Researcher: The target is terminal repeat-encoded protein, or possibly one domain of it: MRMTEHVRYTMDCFMQLGVTFEVSPEAIIVTATDEDVYSIQFRDGIAEVAYRYYGKLKRLGVLQHVSTYTIEETPKMCEEIKEHIQ

The starting binder is a nanobody: EVQLVESGGGVVQPGGSLRLSCAASGFTFSNYNMYWYRQAAGIERELIASISSSGSTTYVDSVKGRFTISRDNSENTMYLQMNSLRAEDTGLYYCAASVWIDTGPYLVLDSDYWGQGTLVTVSS

Predicted complex (target, then binder):
Amino acid sequence: MRMTEHVRYTMDCFMQLGVTFEVSPEAIIVTATDEDVYSIQFRDGIAEVAYRYYGKLKRLGVLQHVSTYTIEETPKMCEEIKEHIQ
Amino acid sequence: EVQLVESGGGVVQPGGSLRLSCAASGFTFSNYNMYWYRQAAGIERELIASISSSGSTTYVDSVKGRFTISRDNSENTMYLQMNSLRAEDTGLYYCAASVWIDTGPYLVLDSDYWGQGTLVTVSS
Repeated sequence: MRMTEHVRYTMDCFMQLGVTFEVSPEAIIVTATDEDVYSIQFRDGIAEVAYRYYGKLKRLGVLQHVSTYTIEETPKMCEEIKEHIQ
Repeated sequence: EVQLVESGGGVVQPGGSLRLSCAASGFTFSNYNMYWYRQAAGIERELIASISSSGSTTYVDSVKGRFTISRDNSENTMYLQMNSLRAEDTGLYYCAASVWIDTGPYLVLDSDYWGQGTLVTVSS
């Protein structure tokens, strides 16, 4: 994952909101609970966000939501994720 | 064999409308995120709209309010309704598909599939 302006802005935004995140070679990872994970990948001027959740009967995880955000929408994205992990 | 085939392009006057279609085969369509890109002469291909496997949509500012992306999972087809067309909307329009895969610790976007493109010309 390249350290573009969009990636840096997203990391700064999460840090300001007190959201803990991890950086992998492919994505920014936000762990909401022991069973819920956001994955954020950046390409073509956008952030692609997927939310994975393990249901009681689904052992491989379930993709619950996928959204796309522009760099200008970064604060909106970060706040929506923060609201979800509470 | 994965195939994405765009159709519906053509010549239209400014202010006019077109509806593009992207027919998909060779994969489980309902599991894929779908995208419309466009490429004007001398410009890099740009994302203009997306629709996720769950139906969530996103648009770039230049097309918001004029373009509507939609999907029909029963027909394995994505659409782009383009209204209030402008000269700057002229270009080659591509559909694309990607899927999130579970690597264990996190999800990763895998493989992009692309169509061949359909030409939209907005001219007076």

What is the site like?

Modeller: It is mostly beta strands. With each chain numbered sequentially, not by an antibody scheme, the target offers charged R43, E48 and R52 alongside nonpolar I29, I46, A50 and V66, while its loops add E26 and D44. The binder's CDR3 loop covers much of this surface, helped by CDR1, CDR2 and the framework. All structures and binding effects here are computed, not measured.

Researcher: If S52M and Y106M go into the binder, is the complex more or less stable?

Modeller: Less stable, by prediction. Binder S52 hydrogen-bonds to the backbone of target V66, while Y106 bonds to target E26 and rests on I29. Methionine has no hydroxyl, so both bonds are probably lost, though the variant has no reliable pose. The start remains the running best.

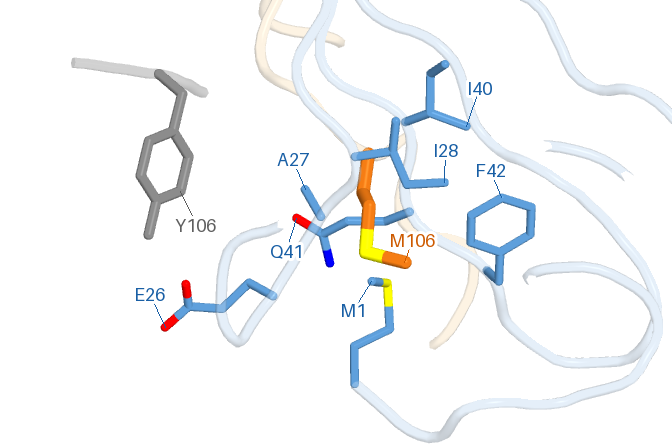
Y106M overlaid on the earlier pose, with the old side chain gray, the new one orange, and target residues including E26 and Q41 blue. These views use one predicted model apiece and draw its polar contacts as dashes; the description keeps to bonds found in a majority of the models.

Researcher: Give a verdict on S56V with Y106T: tighter, looser or the same?

Modeller: Much looser, in the model. Binder S56 only grazes target V66 and S67. The new contacts are uncertain, but threonine is likely too short to replace tyrosine against target E26 and I29.

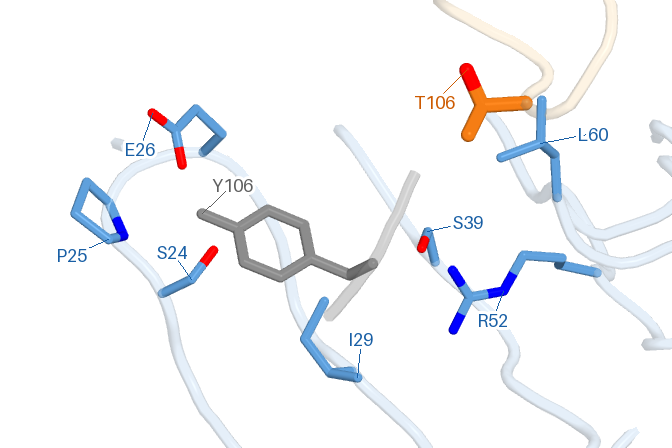
Y106T overlaid on the earlier pose, with target S24, E26 and I29.

Researcher: Should the variant with W100I and V108Q bind worse than the running best?

Modeller: Yes, it is predicted to bind worse. Binder W100 spreads across target residues including S39, Q41, E48, A50 and V66, and V108 lies against target E26. Isoleucine probably cannot cover the same area, although no dependable structure confirms this.

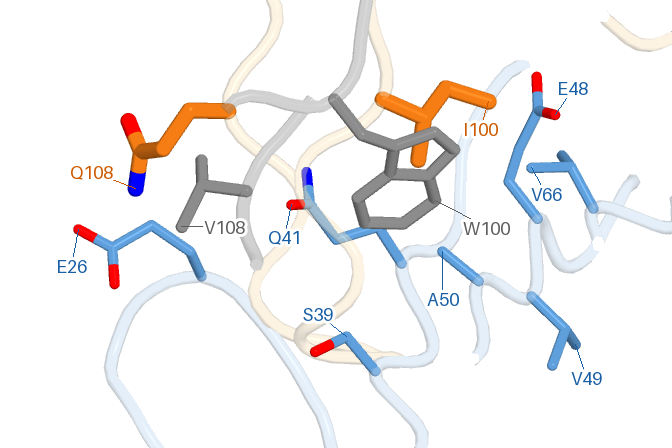
W100I and V108Q on the earlier pose, with target E26, Q41, E48 and V66.

Researcher: What verdict would you give Y35W with D102W?

Modeller: Unfavourable; predicted binding goes down. Binder Y35 hydrogen-bonds to target R43 and E48, and D102 forms a salt bridge with target R52. Where the tryptophans settle is unclear, but trading a hydroxyl and a negative charge for bulk plausibly suits these charged partners poorly.

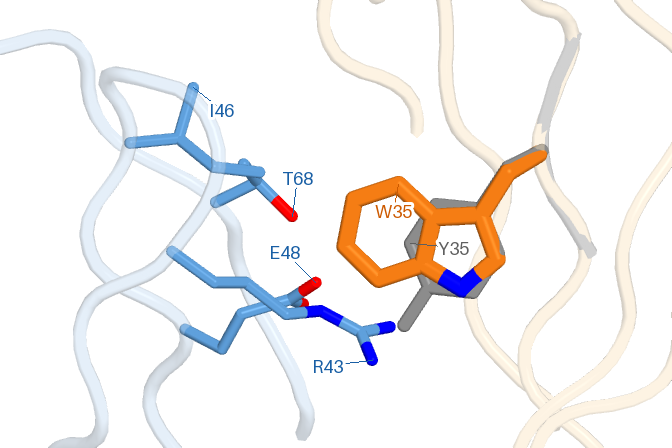
Y35W on the earlier pose, with target R43, I46, E48 and T68.

Researcher: Would S54N and V99P make the complex more or less stable?

Modeller: Far less stable, as computed. The contacts do not explain it: binder S54 just brushes target H65 and V66, binder V99 has no lasting contact, and the variant cannot be placed reliably. Proline might distort the backbone next to binder W100.

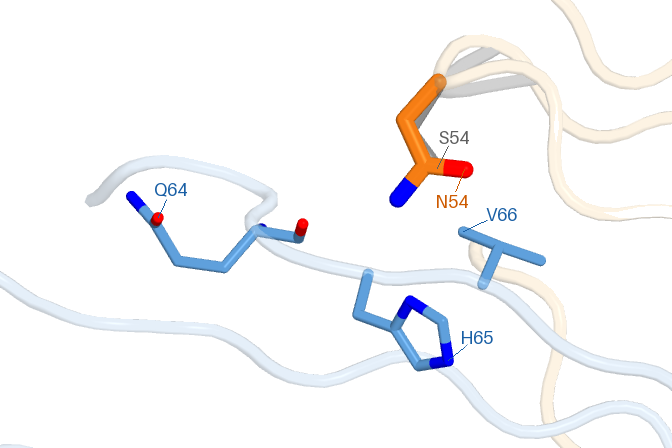
S54N on the earlier pose, with target Q64, H65 and V66.

Researcher: Tighter, looser or the same for T58Q with D102F?

Modeller: Much looser is the prediction. Binder T58 hydrogen-bonds to the backbone of target T68, a spacing that longer glutamine may not match. Phenylalanine cannot replace the salt bridge to target R52. Either loss could matter, and the new arrangement is unresolved.

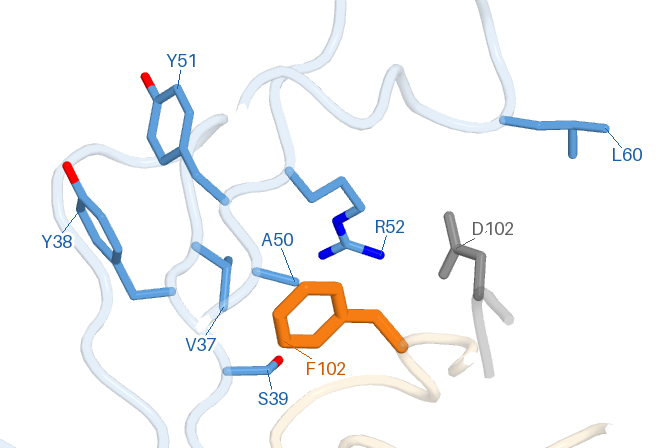
D102F on the earlier pose, with target V37, A50 and R52.

Researcher: Should G104H with V108W bind worse than the running best?

Modeller: Yes, it is expected to be far worse. The backbone of binder G104 hydrogen-bonds to target R52, and V108 touches target E26. Large rings might reshape or crowd this loop, but there is no trustworthy pose to check.

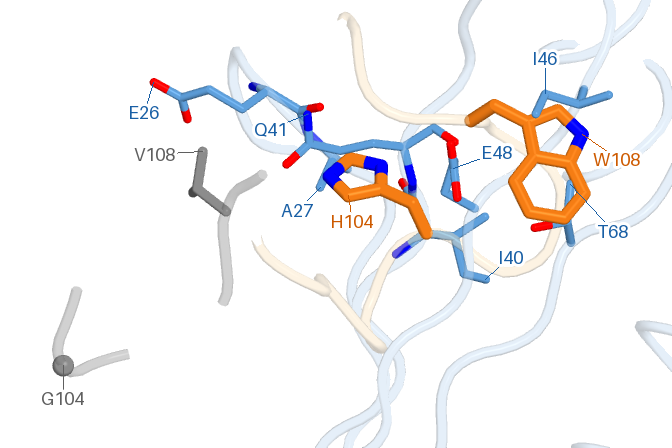
G104H and V108W on the earlier pose, with target E26, Q41 and E48.

Researcher: How would you judge D102T with G104Y?

Modeller: Strongly unfavourable; computed binding falls sharply. Both original residues hold target R52, one by charge and one through its backbone. Threonine removes the charge and tyrosine restricts the backbone more than glycine, which may undo that grip. The new contacts are unknown.

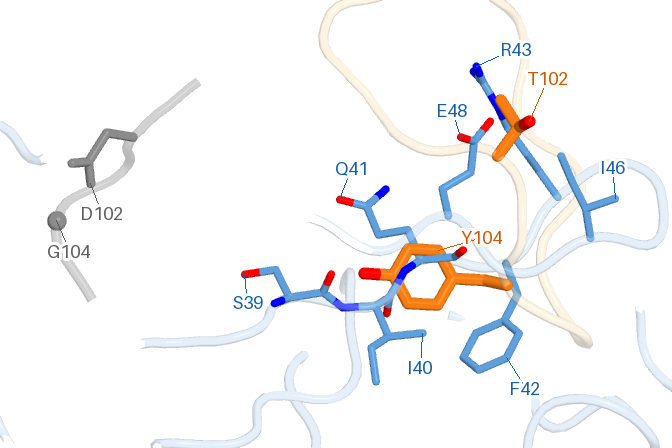
G104Y and D102T on the earlier pose, with target Q41, R43 and E48.

Researcher: With L109K and D110S, is the complex more or less stable?

Modeller: Far more stable, by prediction, so this becomes the running best. Like leucine, binder K109 lies against target Q41 and bonds to it through its own backbone, but nonpolar contact with target E48 gives way to a salt bridge. Binder position 110 makes no steady contact before or after. Elsewhere, binder S50 and T58 lose hydrogen bonds to target T68, while T58 gains packing against target I46 and T70. The new charge pair, the removed aspartate and this shift could each contribute.

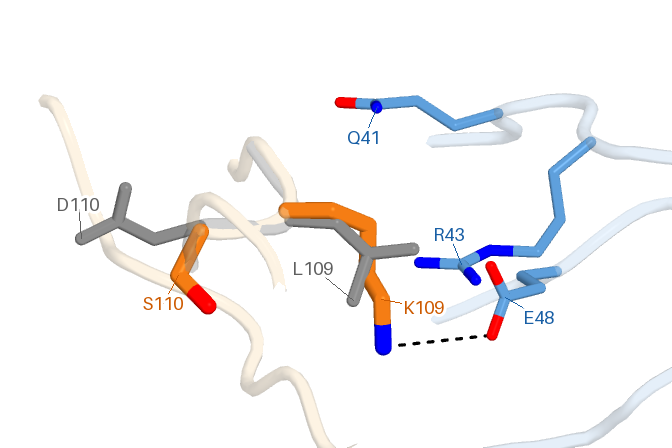
L109K and D110S, with target Q41, R43 and E48.

Researcher: On that background, is Y106K with L107D tighter, looser or the same?

Modeller: Much looser, as modelled. Binder Y106 now rests on target S24 and I29. Binder L107 lies against target A50 and R52, its backbone bonded to target S39. No clear pose emerges, but charged replacements probably sacrifice nonpolar packing and are costly to bury.

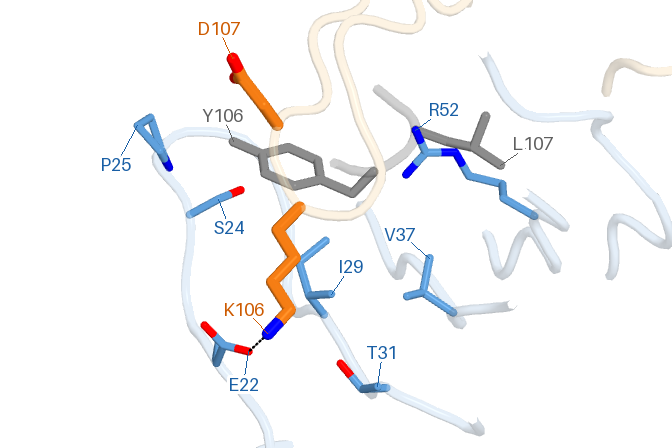
Y106K and L107D, with target S24, I29, V37 and R52.

Researcher: Should N33Q with T57I bind worse than the running best?

Modeller: No, it is predicted to bind better, and both substitutions carry forward. Binder position 33 trades a hydrogen bond to target E48 for packing against V66. Binder I57 skims target T68, where threonine has no steady contact. Binder S54 also settles against target H65 and V66, and S56 bonds to target T68, although binder T58 and W100 lose contact with target T70 and V49, respectively. A better seated CDR2 may explain the gain, but neither substitution is tested alone.

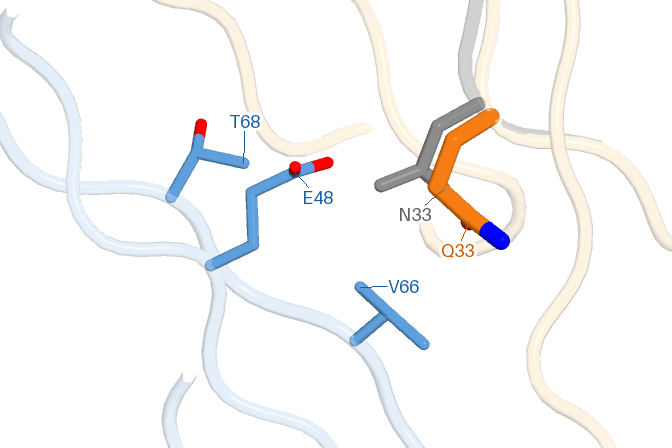
N33Q, with target E48, V66 and T68.

Researcher: What is your verdict on T58V with K109L?

Modeller: Neutral; predicted binding is about flat, and the running best stays. Valine, similar in shape to threonine, keeps the packing against target I46, Y69 and T68. Leucine retains the contacts with target Q41 and touches E48, giving up the salt bridge but also a like charge near target R43. Binder S56 loses its side-chain bond to target T68, while binder W100 regains target V49. These effects may cancel, so lysine does not look indispensable.

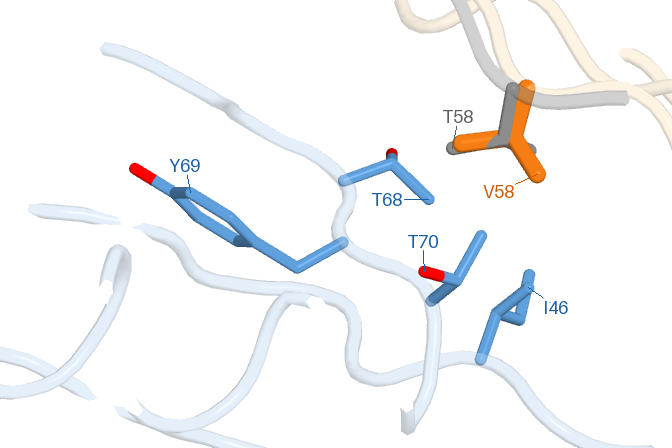
T58V, with target I46, T68, Y69 and T70.

Researcher: If Q33L and K109E go in, is the complex more or less stable?

Modeller: Far less stable, the model says. Binder Q33 touches target V66, and K109 pairs with target E48. Glutamate would probably repel E48, unlike lysine or leucine. The geometry is uncertain, however, and Q33L may share responsibility.

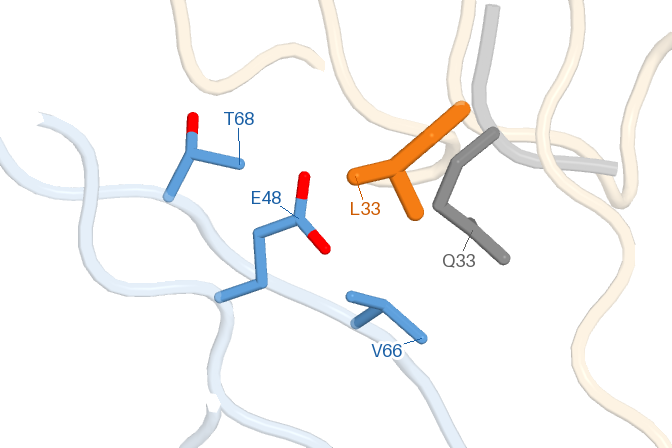
Q33L, with target E48, V66 and T68.

Researcher: And I57H with T58L: tighter, looser or the same?

Modeller: Predicted to be much looser. Histidine loses the faint contact with target T68, while leucine keeps threonine's packing partners and adds target T70. Meanwhile, binder Q33 loses its packing and S52 its hydrogen bond at target V66, and binder L47 leaves target D44. The substitutions may nudge the binder out of position, so extra local contact need not help.

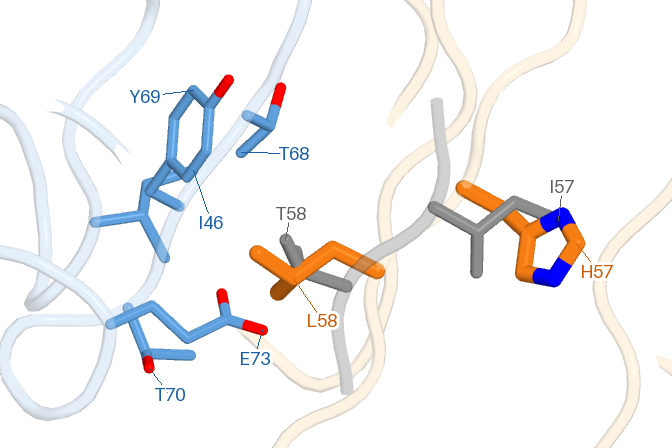
T58L and I57H, with target I46, T68, Y69 and T70.

Researcher: Should W100L with L107Y bind worse than the running best?

Modeller: Yes, far worse in the prediction. Binder W100 and L107 both meet target A50, with W100 extending to target V66 and L107 to target R52 and Q64. Shrinking one and enlarging the other may leave a gap beside a clash, though the resulting fit is undetermined.

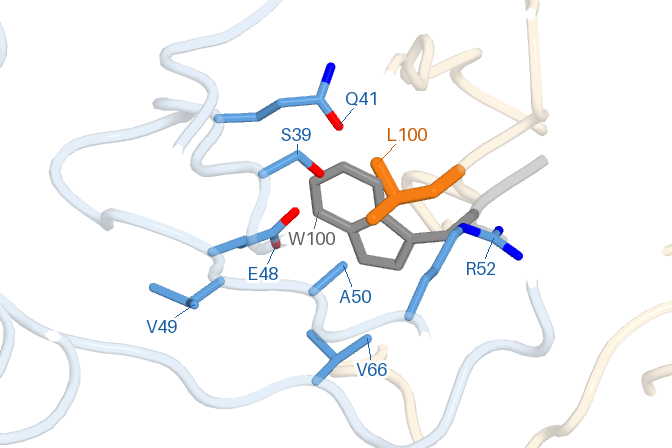
W100L, with target S39, Q41, E48, A50 and V66.

Researcher: What verdict would you give S54R with L107R?

Modeller: Very unfavourable; expected binding drops steeply. Binder S54 fits against target H65 and V66, bonding to the latter's backbone, and L107 lies against target R52. Without a reliable pose, I can only infer that arginine crowds the first site or is repelled at the second.

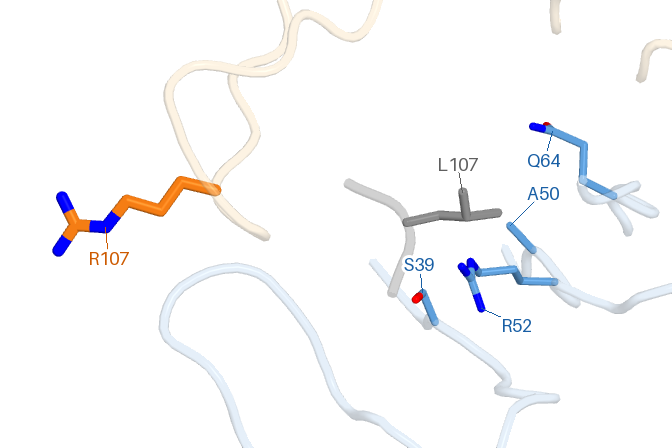
L107R on the earlier pose, with target S39, A50, R52 and Q64.

Researcher: Which design comes out best overall?

Modeller: The one carrying N33Q, T57I, L109K and D110S, which has a confidently modelled interface and is predicted to bind far better than the start: EVQLVESGGGVVQPGGSLRLSCAASGFTFSNYQMYWYRQAAGIERELIASISSSGSITYVDSVKGRFTISRDNSENTMYLQMNSLRAEDTGLYYCAASVWIDTGPYLVKSSDYWGQGTLVTVSS

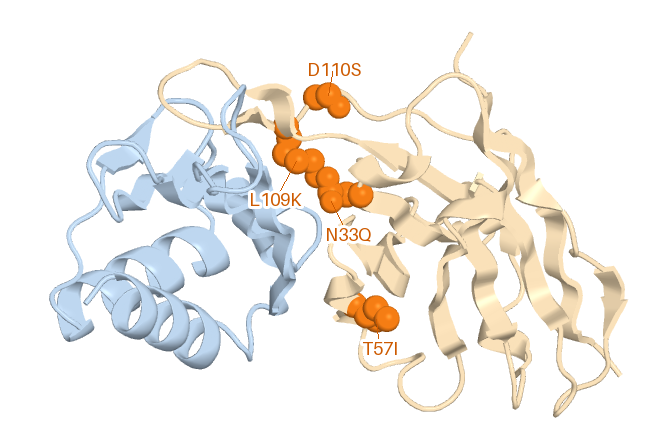
The final complex, with the target pale blue, the binder pale orange, and side chains that differ from the start as orange spheres.

Researcher: What does this target want from a binder?

Modeller: The predictions favour a CDR3 that combines broad packing with matched charges. Binder W100 supplies a large ring across the strands, Y106 an aromatic against target I29, and L107 a medium nonpolar side chain against target A50. Acidic D102 and flexible G104 hold target R52, while binder D112 pairs with target R43. At binder position 109, lysine or leucine appears to suit target Q41 and E48.

Around that core, they favour binder Y35 and Y37 bonding to target E48, R43 and D44, and binder Q33 against target V66. Small hydroxyl side chains at binder positions 52, 54 and 56 suit the target's backbone from V66 to T68, with compact threonine or valine at binder position 58.

They argue against shrinking binder W100, removing the ring at 106 or the acid at 102, adding bulk at 54, 58 or 104, and placing proline at 99, a charge at 107 or an acid at 109. Because the substitutions all come in pairs, each preference for a single position remains an inference.